Biochemist: What surface of this lamprey galectin does the nanobody cover? Here are the sequences.

Target: MGSLEVPYELPVADGVNFGWCLTVRGAILDNPTGFTLNLRTADGNIALHLNPRFQDGDAGRVVVLNSLLGDSWGSEERPGEFPFAAGEPFEVRLRCCEDVFRVEVNDVIPLCDFRHRAEASSITSVHISGDVSLSAVETS

Starting binder: QVQLVESGGGLVQAGGSLRLSCAASGFTFSVREMYWYRQAPGKEREWVAAIDPGGGLREYADSVKGRFTISRDNAKNTVYLQMNSLKPEDTAVYYCYVFARGDYWGQGTQVTVSA

Predicted structure:
């Protein structure tokens, strides 16, 4: 089975609305630094930035979520769990709910809810980069 | 006006090294992901490397892993590509790229690797 080229971009033709779900499947590479999943807008904002880091100074392994609005990074959100491992497969789901994106990893681990900071309907693409291989990037 | 200006290309023998630079202006460099692409004669442009805003996450195409290193200096608004152990198949025009209110490309710098 072939892998998708990383960095990977998936256009979102009709924006993101309540009920939208993104599923990303892949594997963490060996000796990773981290990876990034961005929900981008046409005007250059990032509505949701998901960035698992395998080494973040003294904090160690941490998942960081944020936004980039008007060229300013917002407040970081750092859920306490790190559900990724070097060399292991993963599945990330983002579900667009009324007030949040619900972030789940590996089916059964709710990682966090990320409150909307930008209108979800303004999202025009998904961009994934970093130390992963990708087998599927799907929306529904 | 977003502007990306590549420099540092040239002619080098196989096994040699070059360091490319991309000077950026017209956008807030320190908050943007930066990319290098290349285009060999008769081929489509292909991705080479990417670096996150802080410089901690760096990614490479399989064909250059272990030989190329992307880095950035946010104080100088500059992204770099250190190219070691160069091969003739690395011969291409190298472009820097940013997504910032649109897709912006530099004019490119020629790298030619002789056998």

Structural biologist: It covers a face of beta strands and adjoining loops, including the target's R40, H127 and W73. Numbering is sequential along each chain, with no antibody scheme. All structures and binding effects here are computed, and none has been tested experimentally.

Biochemist: The binder's Y35, in CDR1, lies against target P7 and H127 and hydrogen-bonds to R40 and H127. Hypothetically, would Y35K make binding worse or better?

Structural biologist: Much worse, by prediction. No reliable binding arrangement emerges. Lysine gives up the ring and brings positive charge near target R40, and either could be costly.

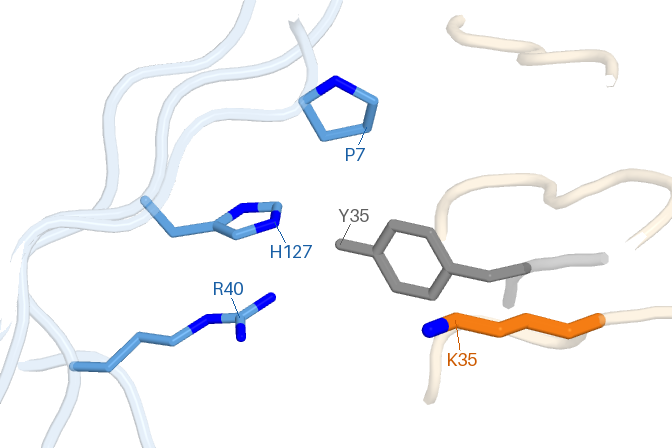
Y35K beside target P7, R40 and H127, with the old side chain gray, the new one orange and target residues blue. In every panel, a dashed line is a polar contact in that particular model; only those that persist from model to model count as bonds in the text.

Biochemist: In CDR2, E59 touches target G130 and hydrogen-bonds to its backbone. Can E59N be regarded as beneficial?

Structural biologist: Yes, the predicted benefit is large, making this the current lead. N59 still touches G130 and now hydrogen-bonds to target T33 and D131. A short, neutral amide probably suits the acidic D131 better than glutamate does. Elsewhere, binder V31 gains a backbone hydrogen bond to target W73, while binder Y35 loses its bond to H127.

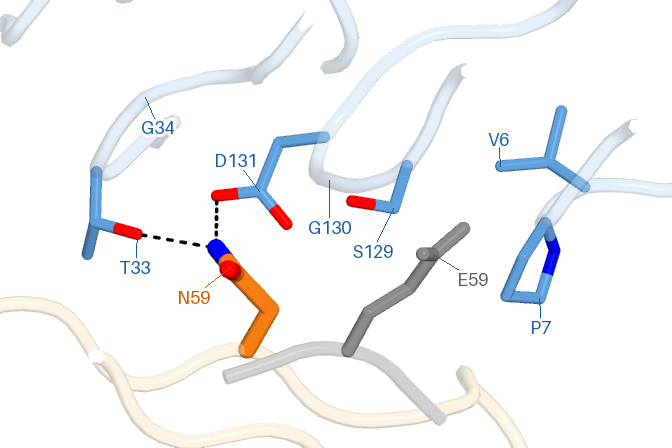
E59N with target T33, G130 and D131.

Biochemist: Next, N59Q alters that residue, and D103W replaces a CDR3 aspartate near the like-charged target E9. Is the pair likely to strengthen binding?

Structural biologist: No, it probably weakens it greatly. Q59 meets target S129 and G130 but loses the T33 and D131 bonds, and W103 only grazes E9. A hydrogen bond from binder Y97 to target R40 also goes. Glutamine may be too long, though neither mutation is isolated.

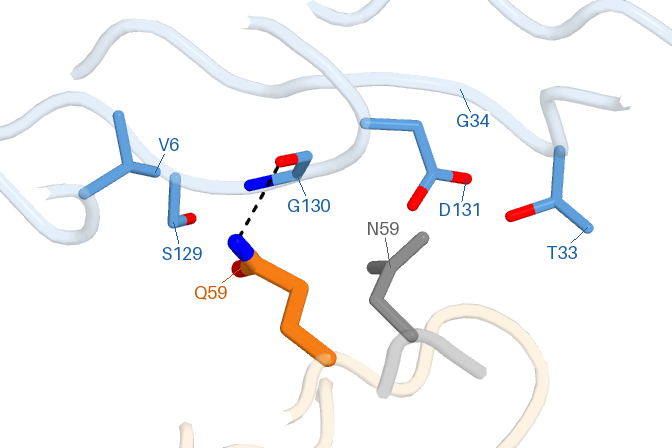
N59Q with target T33, S129, G130 and D131.

Biochemist: In CDR1, R32 forms a salt bridge with target D71, bonds to the G44 backbone and touches L68. E33 now only skirts target T36, N38 and H49. Good or bad for binding: R32Q with E33D?

Structural biologist: Very bad, the prediction says, and the binder's placement becomes uncertain. Glutamine cannot form the salt bridge, a plausible cause, but E33D may contribute.

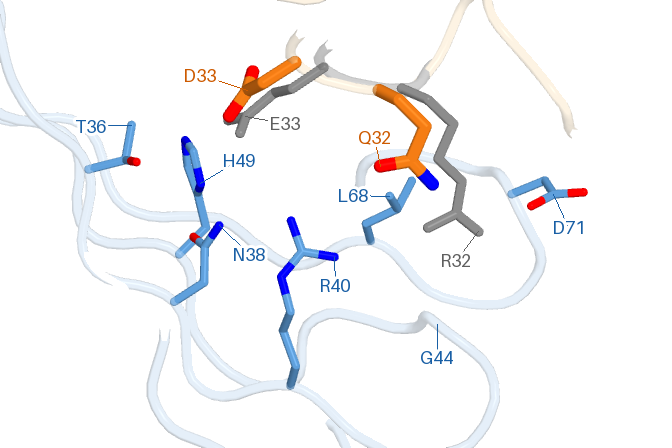
R32Q and E33D with target N38, G44, L68 and D71.

Biochemist: Now E33D comes with F99I, in CDR3, where the phenylalanine rests against target R40 and G44. Tell me whether this variant gains or loses affinity.

Structural biologist: It loses much of its predicted affinity. D33 makes no lasting contact, I99 touches target R40 and H127 but leaves G44, and binder Y97 releases R40. A flat ring may cover arginine better than a branched chain, although the two effects cannot be separated.

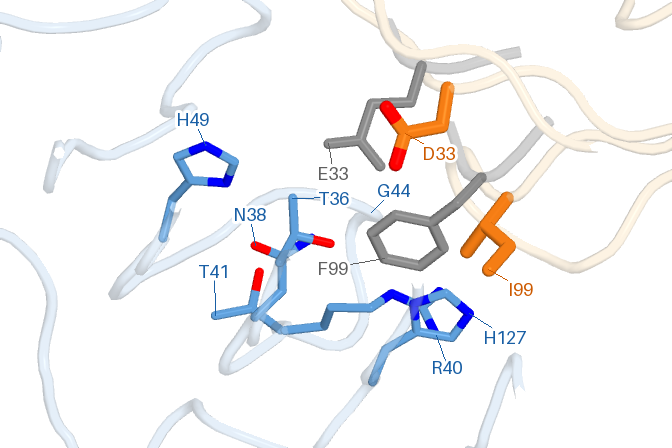
F99I and E33D with target N38, R40, G44 and H127.

Biochemist: A100, in CDR3, only brushes target D43 and G44. Is the binder worse than the current lead after A100L?

Structural biologist: Yes, it is predicted to bind far worse. Leucine merely skims target A42 and G44. Binder R101 gains contact with D43, while the Y97 bond to R40 disappears. The extra bulk may disturb the loop without finding a pocket.

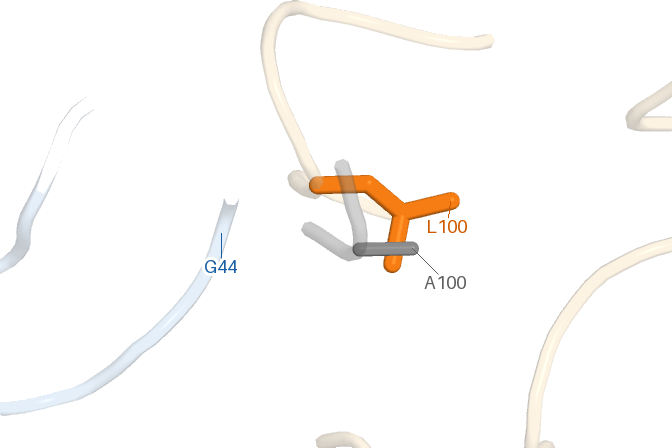
A100L near target G44.

Biochemist: Hypothetically, would A100K, at that same lightly touching alanine, make binding worse or better?

Structural biologist: Much worse in the prediction. Lysine approaches target D43 and D71 but forms no salt bridge. The binder's V31 and Y97 lose their hydrogen bonds to W73 and R40. With both leucine and lysine faring poorly, size may be the problem.

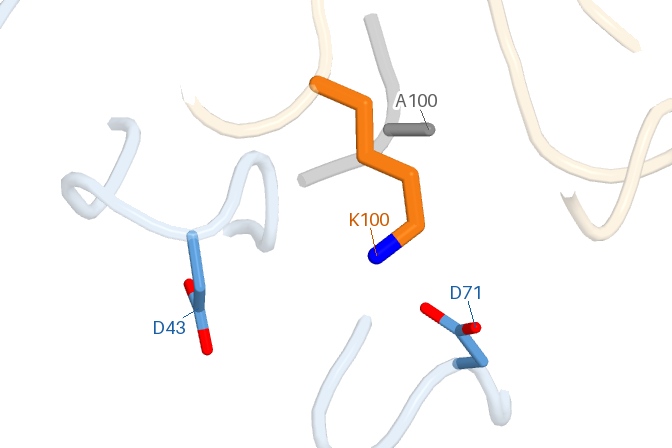
A100K near target D43 and D71.

Biochemist: Y35 now leans on target H127, and F99 on R40 and G44. Can Y35L with F99Y be regarded as beneficial?

Structural biologist: No, it is predicted to be highly detrimental. L35 only grazes target P7. Y99 keeps R40 and bonds to the T41 backbone, but G44 contact and the binder's Y97 bond are lost. Removing the ring at 35 may matter again, though F99Y could share the blame.

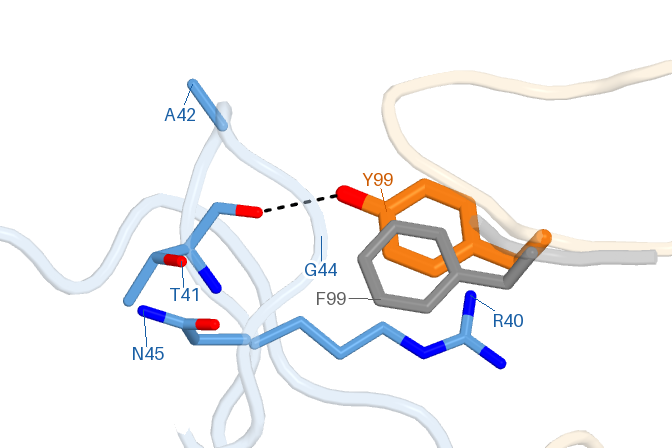
F99Y with target R40, T41 and G44.

Biochemist: N59 bonds to target T33 and D131, and Y97, in CDR3, to target R40. Is N59R with Y97R likely to strengthen binding?

Structural biologist: No, it probably weakens it severely, leaving no dependable model of the complex. R59 may be too long for its site, and R97 may repel target R40.

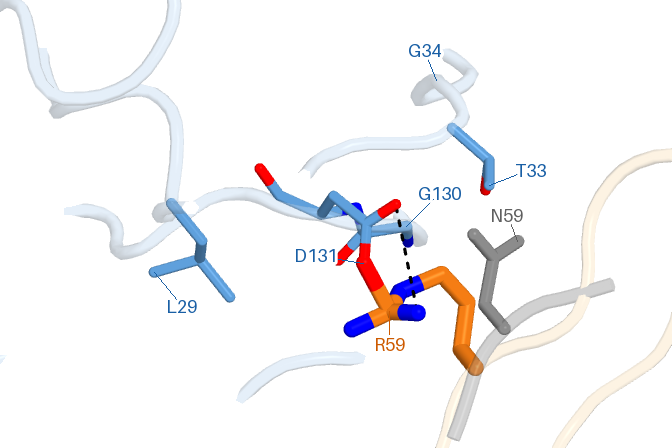
N59R with target T33, G130 and D131.

Biochemist: R32 holds target D71 and G44, and F99 covers R40 and G44. Good or bad: R32I with F99Q?

Structural biologist: Very bad for predicted binding, with no trustworthy placement. The variant removes both a salt bridge and an aromatic surface, and either loss might explain it.

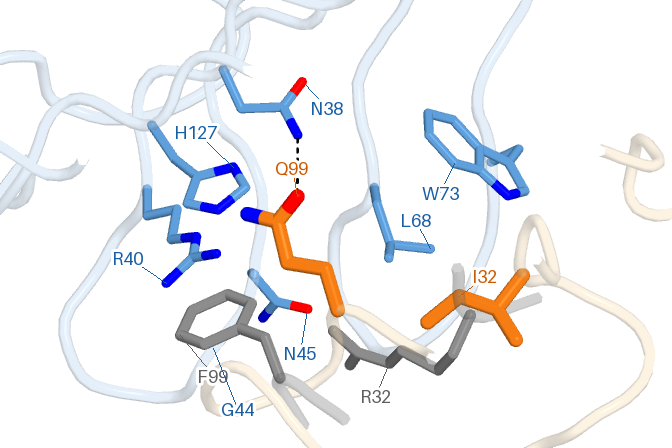
F99Q and R32I with target R40, G44 and L68.

Biochemist: V31, in CDR1, nestles against target L68, D71 and W73, its backbone bonded to W73. Does V31M gain or lose affinity?

Structural biologist: It loses a great deal, by prediction. Methionine keeps the W73 contact and bond but leaves L68 and D71. A compact, branched side chain apparently fills this spot better than a long, flexible one.

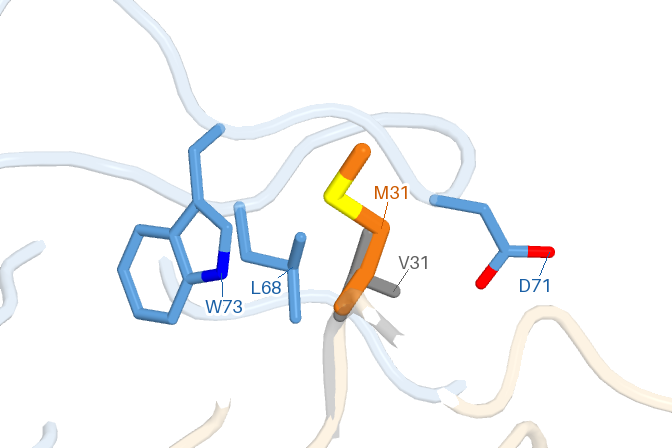
V31M with target L68, D71 and W73.

Biochemist: E33 skirts target T36, N38 and H49, while F99 lies against R40 and G44. Is the binder worse after E33K with F99Y?

Structural biologist: Yes, far worse in the prediction. Yet K33 bonds to target S129, and Y99 adds a bond to the T41 backbone while keeping R40 and G44. Binder Y97 loses its bond, but the contacts explain the drop poorly. Placing positive charge near target R40 may be unfavorable.

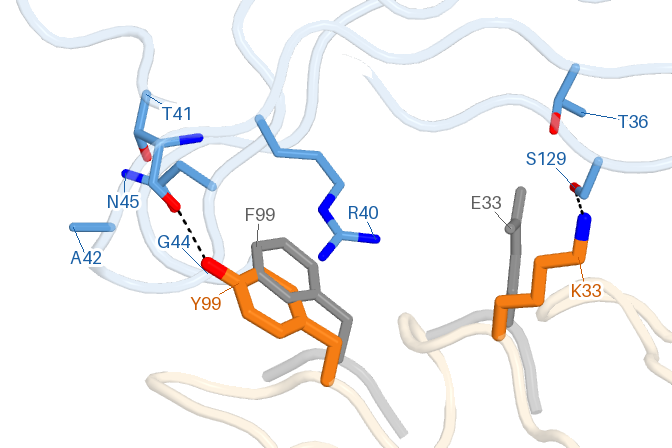
F99Y and E33K with target R40, T41, G44 and S129.

Biochemist: R101, in CDR3, lightly touches target A42, D43 and G44. Hypothetically, would R101Q make binding worse or better?

Structural biologist: Neither, as predicted, so the current lead stays. Glutamine brushes the same residues, suggesting that the arginine's charge contributes little.

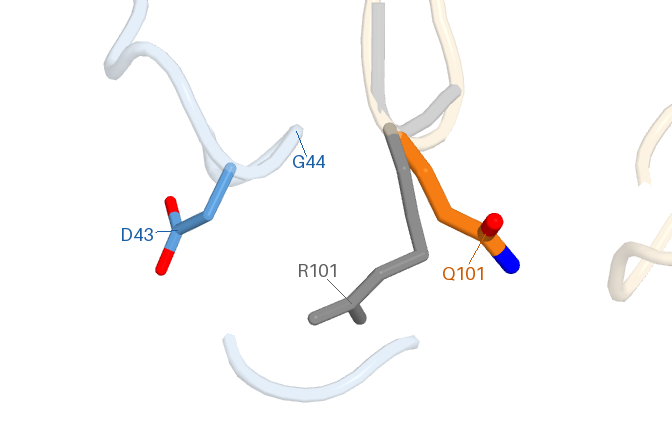
R101Q near target D43 and G44.

Biochemist: Take that same R101, and F99 with its R40 and G44 contacts. Can F99W with R101Y be regarded as beneficial?

Structural biologist: Yes, predicted binding improves, and both mutations join E59N in the current lead. W99 keeps target R40 and G44 and reaches I46, while Y101 hydrogen-bonds to D71. The broader ring and the new bond could each help. Binder Y97 loses its R40 bond here too, so that loss alone seems insufficient to explain the earlier declines.

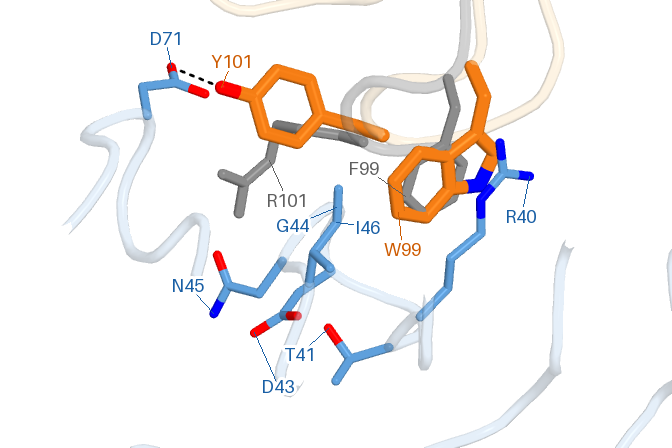
F99W and R101Y with target R40, G44, I46 and D71.

Biochemist: V31 still contacts target L68, D71 and W73. N59 bonds to T33, D131 and now the G34 backbone. Is V31I with N59E likely to strengthen binding?

Structural biologist: No, it probably weakens it greatly. I31 preserves valine's contacts, but E59 keeps only its touch on target G130, and binder R58 loses a backbone bond to T33. Glutamate is the likelier cause, given the earlier E59N result, although isoleucine is not tested alone.

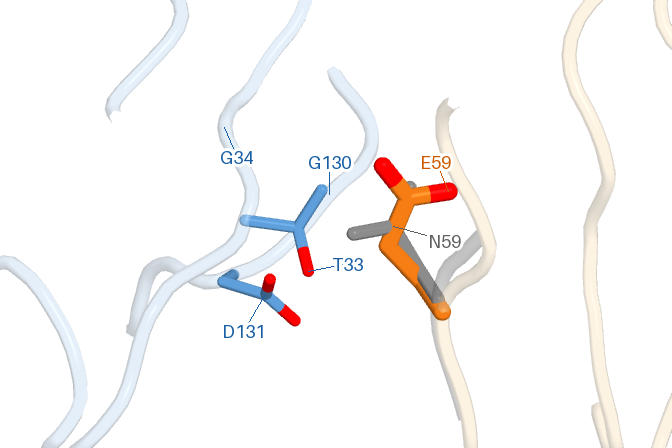
N59E with target T33, G34, G130 and D131.

Biochemist: Between W99 and Y101, A100 just grazes target G44. Good or bad in this setting: A100L?

Structural biologist: Very bad, by prediction. Leucine also only grazes G44, while binder W99 loses I46 and Y101 trades its D71 bond for contact with D43. Bulk here seems to displace the neighbors.

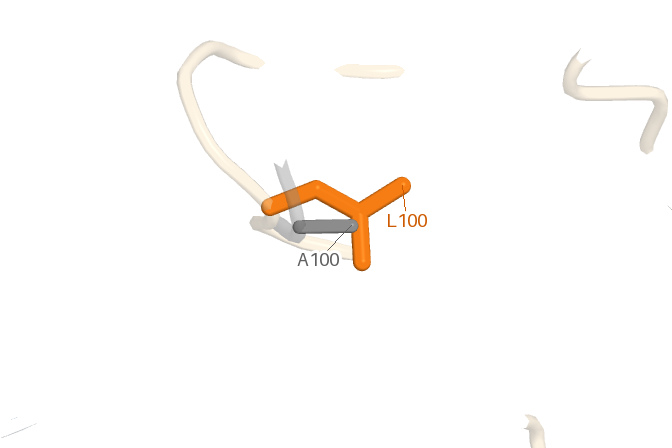
A100L, with no target residue close enough to be drawn.

Biochemist: In the current lead, Y35 only lightly touches target P7, R40, H127 and S129. Does Y35R gain or lose affinity?

Structural biologist: It loses heavily in the prediction. R35 contacts P7 and bonds to H127, but sits close to the positive R40. Repulsion would fit the lysine result too, while the leucine variant hints that the ring itself matters.

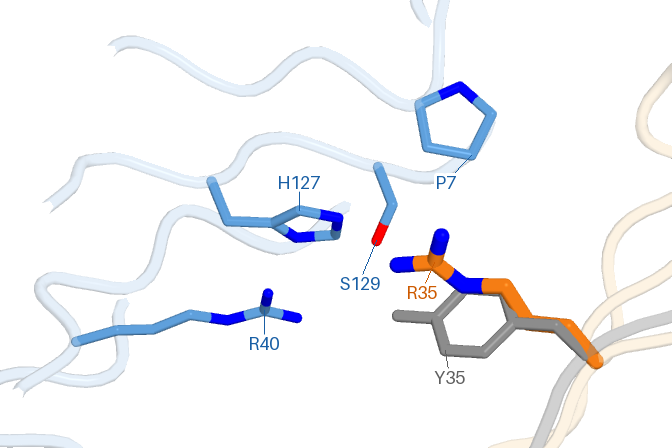
Y35R with target P7, R40, H127 and S129.

Biochemist: Which design comes out best overall?

Structural biologist: The one carrying E59N, F99W and R101Y. It is predicted to bind far better than the starting binder, with a confidently modeled interface.

Final binder: QVQLVESGGGLVQAGGSLRLSCAASGFTFSVREMYWYRQAPGKEREWVAAIDPGGGLRNYADSVKGRFTISRDNAKNTVYLQMNSLKPEDTAVYYCYVWAYGDYWGQGTQVTVSA

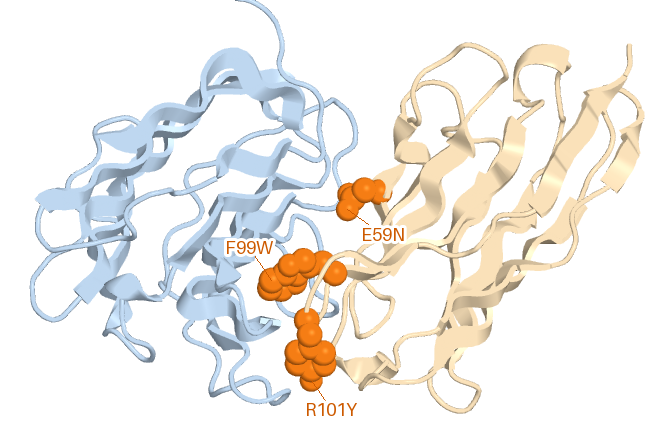
The final complex, with the target pale blue, the binder pale orange and side chains that differ from the start as orange spheres.

Biochemist: So what does this target want from a binder?

Structural biologist: The predictions favor a short, neutral amide at binder position 59, bonding to target T33, G34 and D131. They favor a broad aromatic ring at 99 over target R40, G44 and I46, together with tyrosine at 101 reaching D71. In CDR1, they favor a compact valine at 31 against target L68 and W73, and keeping T28 and R32, which both engage D71. Binder W47 and P53 add contact with target P7 and W73, respectively.

They also favor leaving Y35 and the small A100 in place, however light their contacts. The things to avoid appear to be positive charge near target R40, an acidic or longer side chain at 59, methionine at 31 and bulk at 100.